# Reading a helix against an NTF2-like fold, mutation by mutation

Let's start with the surface. Our target is a nuclear transport factor 2 family protein from Diaphorobacter, and the binder covers a patch of strands with a greasy middle, edged by loops and a short helical stretch. Everything here, structures and outcomes alike, is computed, not measured, and would need experiments to confirm it.

The target sequence: MKRATTRAALLAGSPDEVEAAFYEALHTADLERLMACWADDDDVFCVHPGGGARVVGVQAIRELFASMLERGGLNVQPGEVVRMQSHGSAVHSVIEHVVVNLPDGPREALVHATNVYLKQPQGWRIVAHHASAAAAGERGAAPPRAHVLH

The 77-residue minibinder we start from: GKITREEVKRLVDMAIEQLKERGEEEDAIELFRRRMEEMLNDPDLTPEEIYSQLVISPKYLRYDYYMEKKARERRRQ

This is the structural model for those sequences.
Amino acid sequence: MKRATTRAALLAGSPDEVEAAFYEALHTADLERLMACWADDDDVFCVHPGGGARVVGVQAIRELFASMLERGGLNVQPGEVVRMQSHGSAVHSVIEHVVVNLPDGPREALVHATNVYLKQPQGWRIVAHHASAAAAGERGAAPPRAHVLH
Amino acid sequence: GKITREEVKRLVDMAIEQLKERGEEEDAIELFRRRMEEMLNDPDLTPEEIYSQLVISPKYLRYDYYMEKKARERRRQ
């Protein structure tokens, strides 16, 4: 079906639109939509938060995500975003809320992601995704704020 | 509140049983277990840091395990 190319063109309008498509595709396990978010280059790269090696090249990144999504989507919700943008590039620092369901209930962790976008002829595309688990003491435990002042 | 290292250890055991029930490869489960055990024994890691990896790493473990397995197969040829 050629409709995926049309949606990729619509997603090309801004870094925010590409980012939203990226996280939605992760959630729905839509590998083709996910890969349409990425630049089709040998130099794009991804570092996943589990401590594995840096994955370089769009084909290797496809293999990474195909493996990750084999049993369904990732329950990842983007939260706060810090944005830096120039004419042809954008860097977003995203706090990701990752949820896994254990037998006794859901568990959540925070991940810091840096997403880098370049403006390509067909629109904006991801060129890098670098993620790591949140640092100690900075986890997304919302307040009890009074106790941390002691 | 605050999660403890003992709570994280119980959650790791629970996650291992879930991976077994879902039919994950024995060697992949062992890789996950060893990584989590190394973290639990690392005094420089906090329980929150270990918990974060417990939540995150199973998804990426399948890719790492798959790539390691492919590399071993190539070396034997």

On the target, V98, V100, A109, V111 and A133 make up much of the greasy middle. The loop from H48 to A53 runs along one side, and L64, M68, E70, R71 and L74 lie along another. The binder answers mainly with its third helix. There V55 and I56 sit on the strands, Y60 and Y63 reach the loop and the target's helix, and R62 pairs with the target's E70. Helix 1 adds M14 and Q18 near the target's N101, P103 and D104.

## E24->W, E49->I, Y60->F

Introducing E24->W, E49->I and Y60->F together decreased the binder's predicted affinity for the target, a plain loss. The best design so far stayed the starting one. Before the change, E24, in a loop, lightly touched the target's R71, E49 brushed A136, and Y60 lay against H48, P49 and M68. The model gave no reliable placement for the triple mutant, so its new contacts can't be read. One possible factor is charge: tryptophan can't offer R71 the attraction that glutamate can. With three mutations at once, though, none can be singled out.

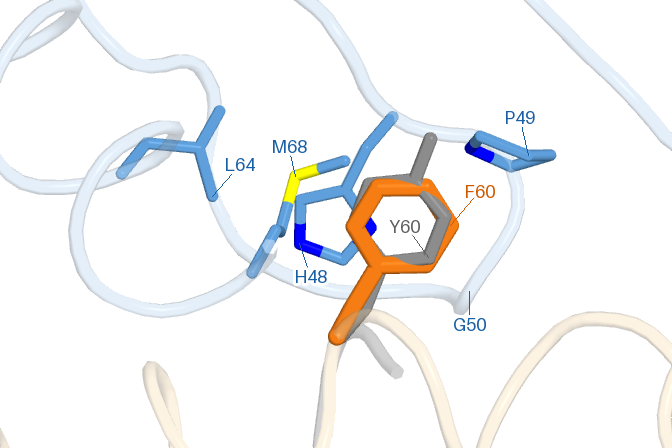
Close-up of Y60->F, with the old side chain in gray, the new one in orange and the target's H48, P49, G50, L64 and M68 in blue. Only one of the repeated predictions is pictured each time, with dashes for its possible hydrogen bonds; the discussion ignores those that don't recur across predictions.

## L11->Q, R35->N

Annotation for the binder: L11->Q with R35->N makes it bind the target much worse, by prediction. Neither was kept. L11, on helix 1, had light contact with the target's L102 and R107, while R35, on helix 2, grazed G50. Again the model couldn't settle the mutant's position. I'd infer that a polar glutamine is a poorer neighbor for L102 than a greasy leucine, but the loss belongs to the pair.

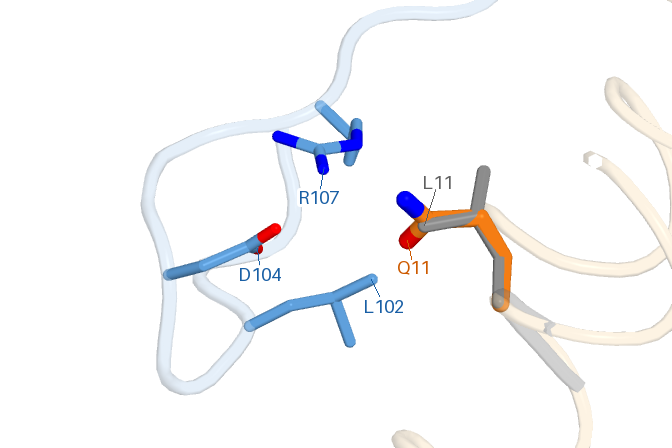
Close-up of L11->Q, laid onto the earlier design's pose, near the target's L102, D104 and R107.

## I56->Y, R62->E, D64->G

Mutant: I56->Y, R62->E, D64->G; predicted classification: strongly affinity-reducing. The starting design remained the best so far. All three sit on helix 3. I56 had packed on the target's P49, V111 and A133, R62 had formed a salt bridge with E70, and D64 had only skimmed H48 and G52. No dependable pose came back. The likeliest electrostatic problem is easy to state: glutamate at 62 puts a negative charge where the target already has one, at E70. How much of the loss that explains, this round can't say.

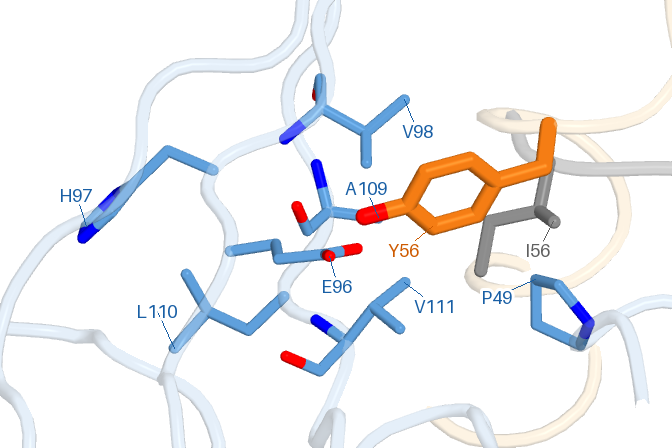
Close-up of I56->Y, laid onto the earlier design's pose, with the target's P49, E96, H97, V98, A109, L110 and V111.

## S52->W

Introduce S52->W and what you get is a large predicted decline in binding. The mutation was dropped, and this time it stood alone, so the loss is its own. S52, on helix 3, is a small side chain that had just touched the target's A109 and A133. The mutant's placement was too uncertain to interpret. My inference is size: tryptophan is far bulkier than serine, and this spot lies close to the target's surface.

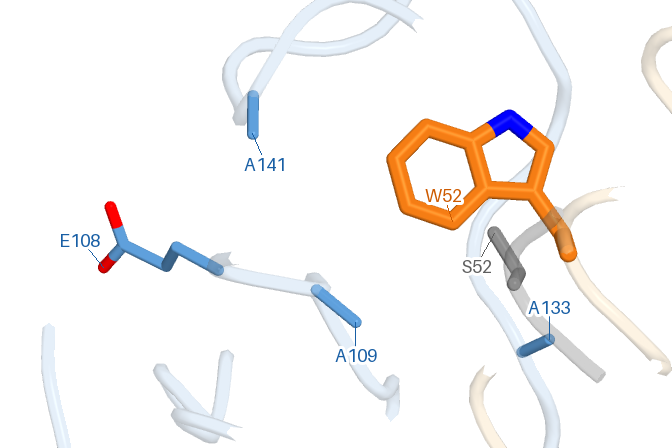
Close-up of S52->W beside the target's E108, A109, A133 and A141.

## L11->A, E48->Q, Y63->L

Tried L11->A, E48->Q and Y63->L; binding to the target drops sharply, per model. The best design so far didn't change. L11 had its slight touch on the target's L102 and R107, E48 had one on A136, and Y63 did more, packing on V55, E63 and L64. There was no trustworthy pose to compare. Leucine is greasy but lacks tyrosine's ring and hydroxyl, which may matter at 63. The grouping leaves that unproven.

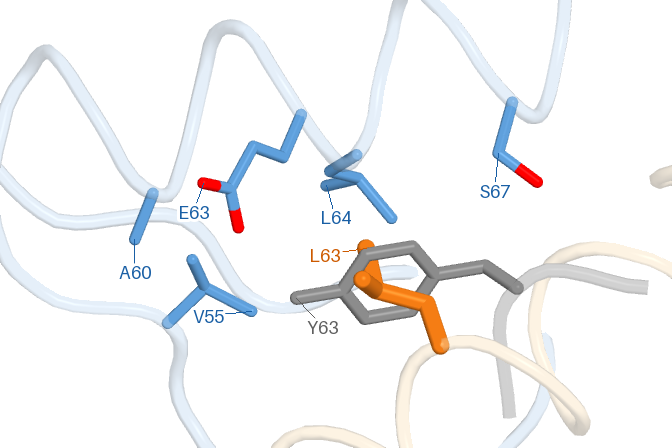
Close-up of Y63->L with the target's V55, A60, E63, L64 and S67.

## E48->A

Annotation for E48->A: affinity-neutral, as predicted. With no gain to carry forward, E48 stayed. On helix 3, glutamate had lightly met the target's A136, and alanine packed on that same residue. Nearby, the binder's S52 picked up a hydrogen bond to the backbone of A134. The plain reading is that the glutamate's charge had no clear partner here, so little was lost with it.

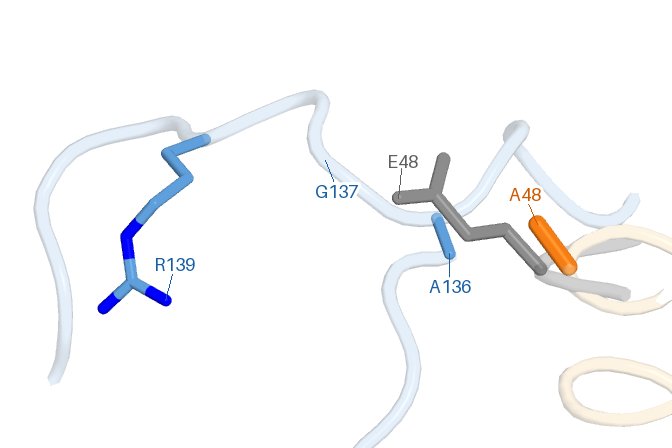
Close-up of E48->A near the target's A136, G137 and R139.

## Y51->I, S52->L, V55->N

Introducing Y51->I, S52->L and V55->N left the binder's predicted affinity for the target about unchanged. None was carried forward. What did change was the pose, so this isn't a like-for-like swap. Y51 had packed on the target's R107 and bonded to the backbone of E108; I51 packed on V98 and A109. L52 landed on P49, V98 and V111, with its own backbone bonded to H48. V55 had covered V98, V100, E108 and A109, whereas N55 met M68 and L74 and bonded to M68's backbone. It seems that new greasy contacts made up for the old ones, but only in a shifted arrangement.

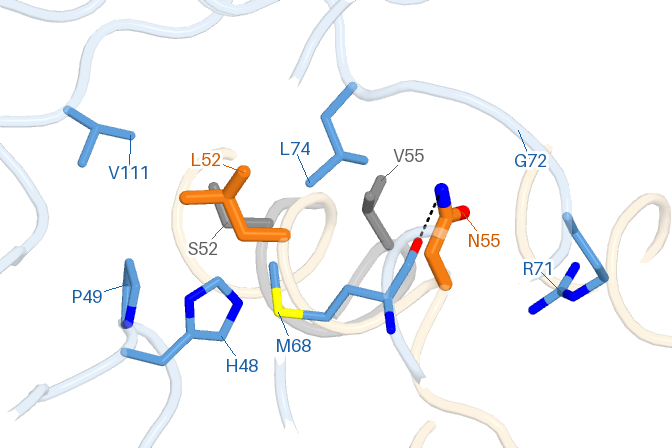
Close-up of V55->N and S52->L, the old binder laid onto the new pose, with the target's H48, P49, M68, R71, G72, L74 and V111.

## L11->F, E49->I, R62->E

Annotation for the binder: L11->F, E49->I and R62->E make it bind the target far worse, by prediction. The starting design held its place. L11 and E49 had each made only faint contact, with the target's L102 and R107 and with A136. R62 had the salt bridge to E70, despite sitting close to the like-charged R71. The new pose was too unsure to read. Losing the opposite charge facing E70 is a reasonable suspect, though it shares the round with two other mutations.

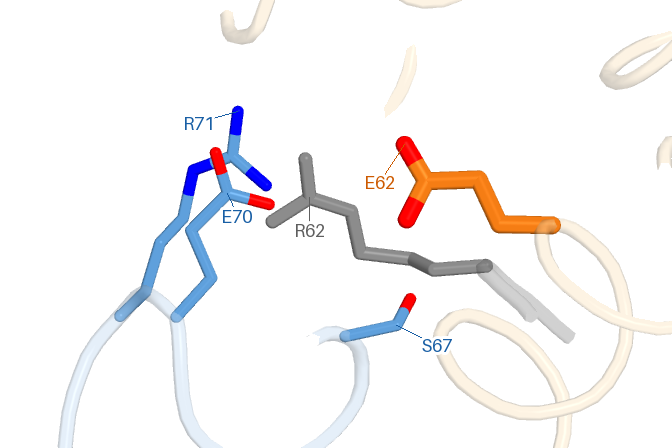
Close-up of R62->E with the target's S67, E70 and R71.

## L11->F, S52->N

Mutant: L11->F, S52->N; predicted classification: affinity-neutral. Neither was kept. F11 still made only light contact, now with the target's D104 and R107. N52 packed on A109 and bonded to the backbone of A134. Elsewhere, I56 gave up A133 and gained V98, while K59 added packing on M68 and a bond to its backbone. So contacts were traded with no predicted net benefit. At 52, asparagine's polar side chain could find a polar partner, which may be why it was tolerated.

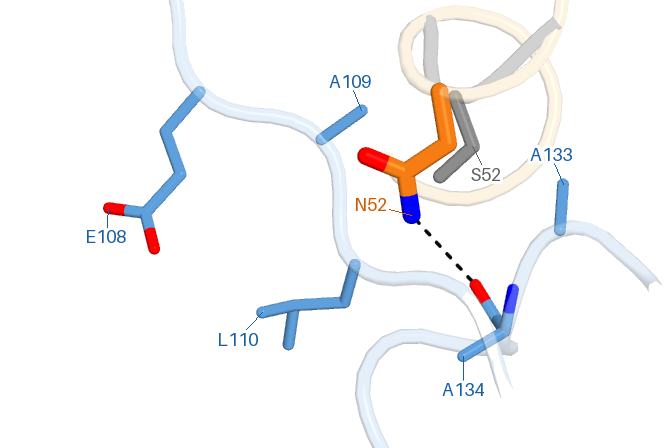
Close-up of S52->N with the target's E108, A109, L110, A133 and A134.

## K59->T

Introduce K59->T and what you get is a clear predicted improvement in binding. T59 was carried forward, giving us a new best design so far. On helix 3, lysine had packed on the target's L74, and threonine did too. Around it, the binder's P58 gained V100, Y63 gained H48, and G23's backbone bonded to R71, while Q53 lost its bond to the backbone of P49. I'd infer that a shorter, uncharged side chain suits this greasy spot better than lysine.

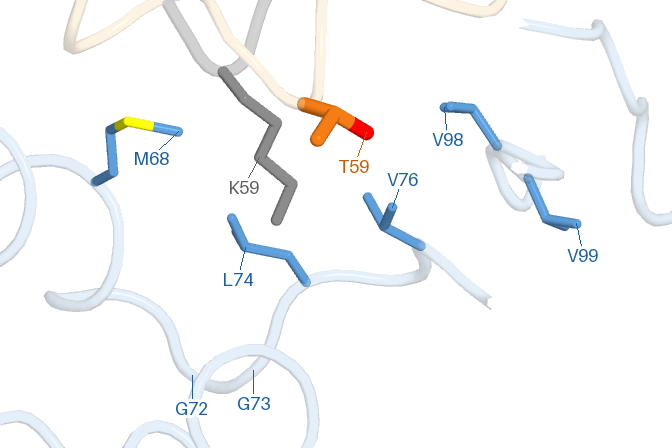
Close-up of K59->T with the target's M68, G72, G73, L74, V76, V98 and V99.

## E48->M, I56->Y

Tried E48->M and I56->Y on the T59 design; binding to the target drops steeply, per model. The T59 design stayed the best so far. E48 had packed on the target's A136, and I56 on P49, A109, V111 and A133. No solid pose emerged for the mutant. Tyrosine is larger than isoleucine and brings a hydroxyl to a mostly greasy pocket, which could account for a loss, but methionine at 48 came with it.

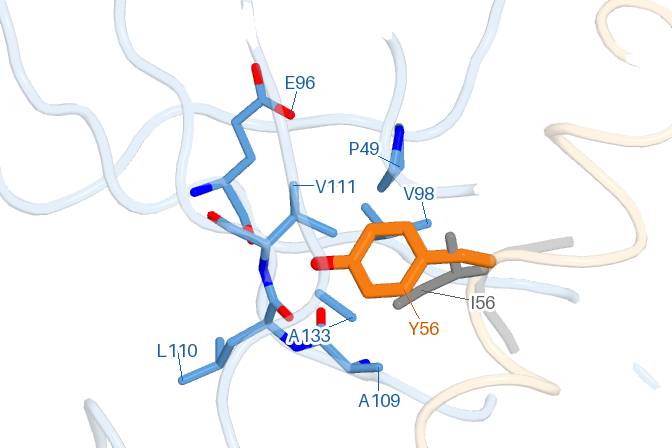
Close-up of I56->Y, laid onto the earlier design's pose, with the target's P49, E96, V98, A109, L110, V111 and A133.

## E49->Y, L54->M

Annotation for E49->Y with L54->M: affinity-enhancing, by a clear predicted margin. Both were carried forward with T59. E49 had barely met the target's A136; Y49 packed on A133, A136 and G137. L54 had no lasting contact, and M54 only skimmed V100. Q53 regained its bond to P49's backbone, and P58 let go of V100. The broad tyrosine ring covering small residues is the more visible change, though the gain belongs to the pair.

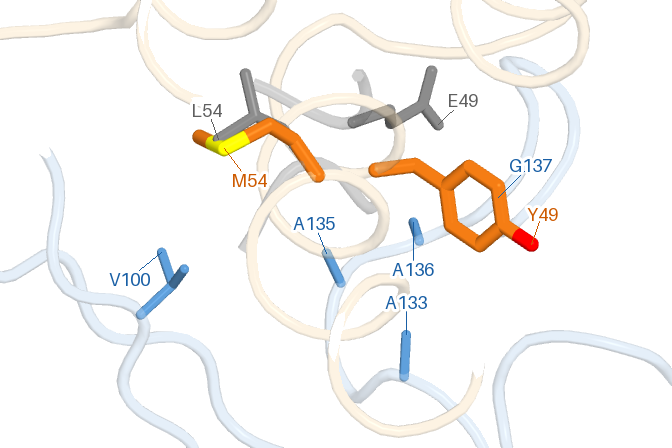
Close-up of E49->Y and L54->M with the target's V100, A133, A135, A136 and G137.

## D64->I, E68->Y, K70->L

Introducing D64->I, E68->Y and K70->L increased the binder's predicted affinity for the target, again plainly. All three joined the best design so far. D64 had hydrogen-bonded to the target's H48, and I64 packed on G50 instead. Y68 and L70 had no lasting contact. R35 gained a bond to G50's backbone, P58 regained V100, and T59 added V98. Against that, E24 lost a salt bridge with R71, Y49 lost A133, and Q53 lost P49's backbone. The contacts don't settle why the total improved.

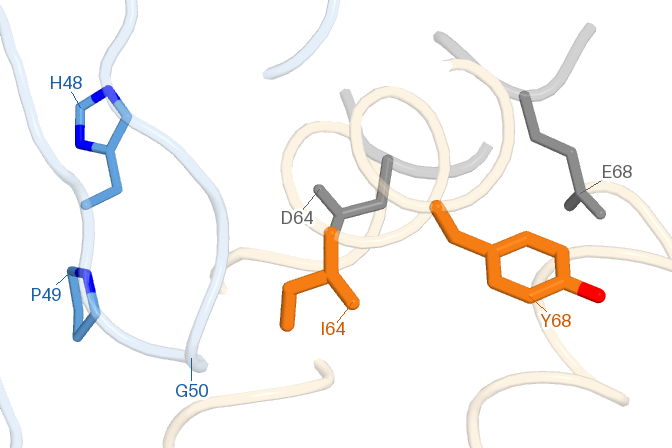
Close-up of D64->I and E68->Y with the target's H48, P49 and G50.

## L11->M, E48->Y, Y63->I

Annotation for the binder: L11->M, E48->Y and Y63->I make it bind the target much worse, by prediction. They were left behind. Here we do have contacts. M11 kept the target's L102 and added R107, and Y48 packed on A136. But Y63 had packed on H48, G52, L64 and M68 and bonded to the backbones of G52 and A53. I63 lost G52 and both bonds, and T46 lost its bond to A136's backbone. Isoleucine has no polar group to replace tyrosine's hydroxyl, a likely part of the loss.

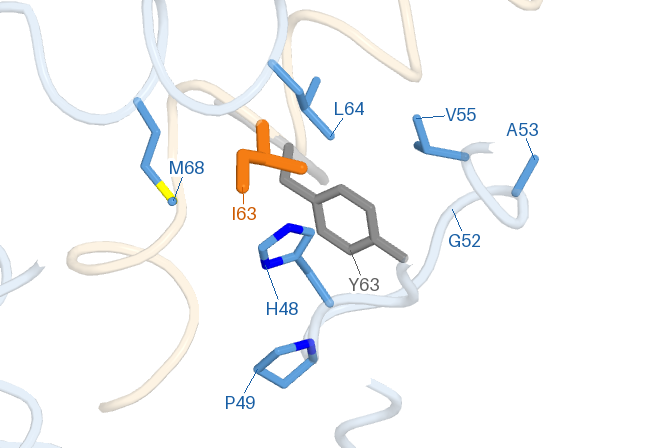
Close-up of Y63->I with the target's H48, P49, G52, A53, V55, L64 and M68.

## Y51->E, Q53->M

Mutant: Y51->E, Q53->M; predicted classification: strongly affinity-reducing. The best design so far stood. Y51 had packed on the target's R107 and bonded to E108's backbone; Q53 had only light contact with G50 and A133. The mutant gave no firm pose. Glutamate might attract R107, but it also brings a negative charge near E108 and loses the aromatic ring. Which mutation did more harm is open.

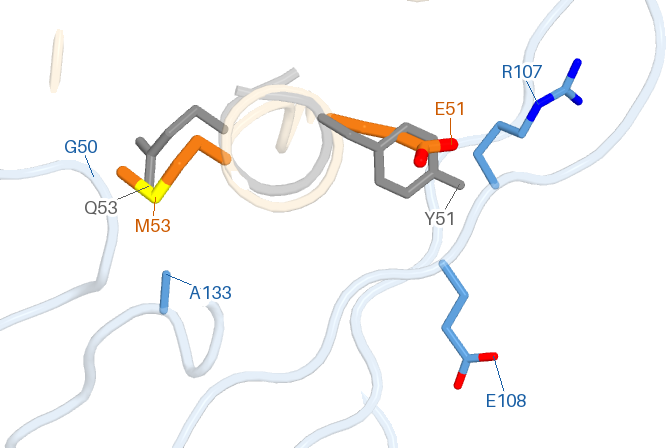
Close-up of Q53->M and Y51->E, laid onto the earlier design's pose, with the target's G50, R107, E108 and A133.

## T59->S

Introduce T59->S and what you get is a large predicted decline in binding. T59 stayed. It had packed on the target's L74 and V98, and the serine version had no pose we could rely on. Serine keeps the hydroxyl but lacks threonine's methyl group, so lost greasy contact is the natural inference. This was a lone mutation, so the result is its own.

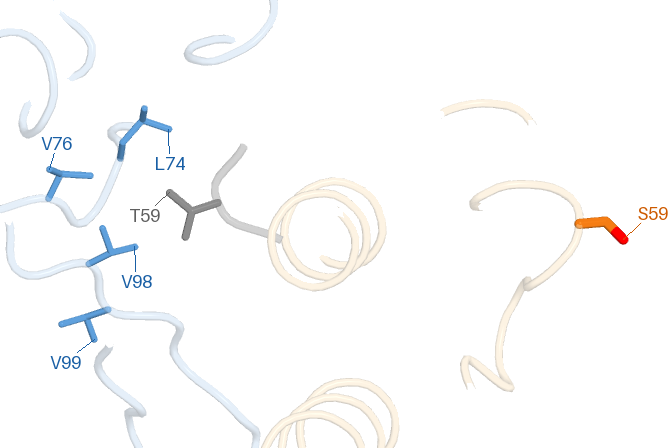
Close-up of T59->S, laid onto the earlier design's pose, with the target's L74, V76, V98 and V99.

## V55->F

Tried V55->F; binding to the target falls a long way, per model. V55 stayed, and again nothing else had changed. This valine had packed on the target's V98, V99, V100, R107, E108 and A109, a crowded set of neighbors. The phenylalanine version couldn't be placed with confidence. Both side chains are greasy, so size is the likelier problem.

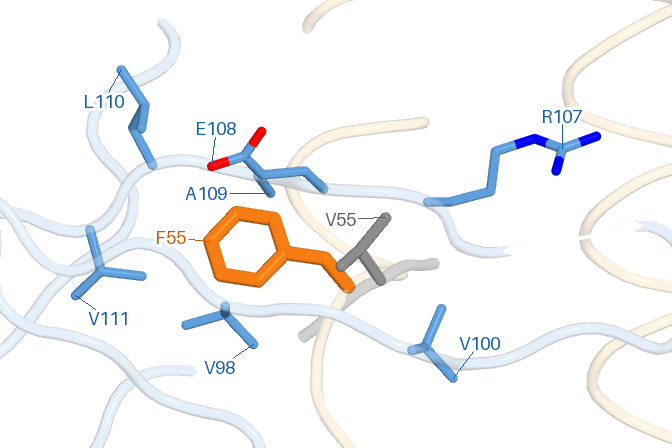
Close-up of V55->F, laid onto the earlier design's pose, with the target's V98, V100, R107, E108, A109, L110 and V111.

## I56->F, Y63->R, M67->F

Annotation for I56->F, Y63->R and M67->F: strongly affinity-reducing, as predicted. None was kept. The pose shifted. I56 had held the target's P49, V111 and A133; F56 moved to H48, P49, M68 and L74, with its backbone bonded to H48. R63 and F67 had no lasting contact, whereas Y63 had held H48, G52, A53, L64 and M68, and M67 had packed on G52, A53 and V55. Losing those loop contacts probably hurt, though the three mutations can't be separated.

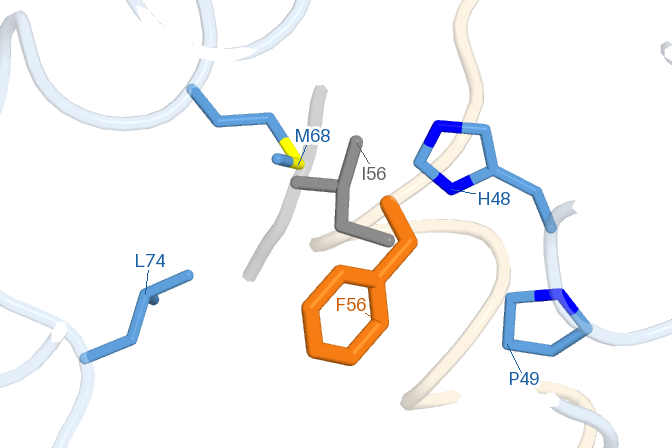
Close-up of I56->F, the old binder laid onto the new pose, with the target's H48, P49, M68 and L74.

## What this target wants from a binder

So the best design overall is the one carrying E49->Y, L54->M, K59->T, D64->I, E68->Y and K70->L, predicted to bind far better than the start.

Its sequence: GKITREEVKRLVDMAIEQLKERGEEEDAIELFRRRMEEMLNDPDLTPEYIYSQMVISPTYLRYIYYMYKLARERRRQ

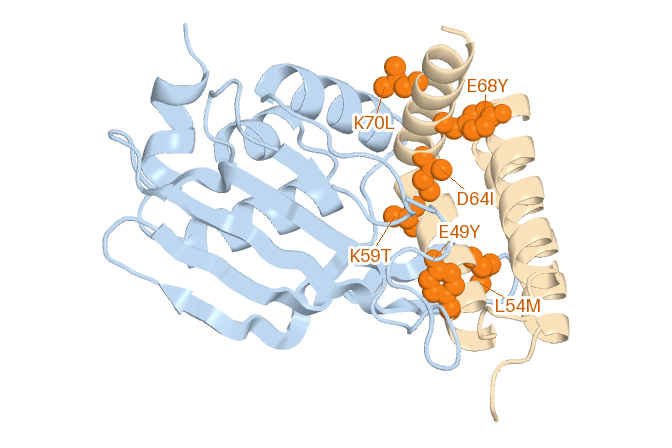
The whole final complex, with the target in pale blue, the binder in pale orange and the side chains that differ from the start as orange spheres.

The predictions favor a third helix whose center is greasy and closely sized. Position 55 wants valine against the target's strands: phenylalanine alone was costly, and asparagine held even only in a shifted pose with two partners. Position 56 seems to want isoleucine, since every round with an aromatic there lost, always in company. Position 59 is the sharpest lesson: threonine beat lysine, and serine fell far behind threonine.

Around that center, the predictions favor tyrosines that combine a ring with a polar group. Y63 packs on the target's H48, L64 and M68 and bonds to the loop backbone; leucine, isoleucine and arginine all appeared in losing groups. Y51 does a similar job at R107 and E108, though isoleucine was tolerated in the shifted pose. Y60 covers H48, P49, M68 and L74, and its one mutation came in a losing trio. Y49 over A136 and G137 looks useful, with credit shared with M54.

At 62, keep a positive charge facing the target's E70; both rounds with glutamate lost badly, each with other changes. At 52, stay small or modest and avoid tryptophan. Position 48 is forgiving of alanine, and its larger replacements are untested alone. On helix 1, position 11 is best left as leucine: phenylalanine was neutral alongside N52, and the other replacements came in losing groups. Isoleucine at 64 is worth keeping, but its share of that gain, next to Y68 and L70, remains unknown.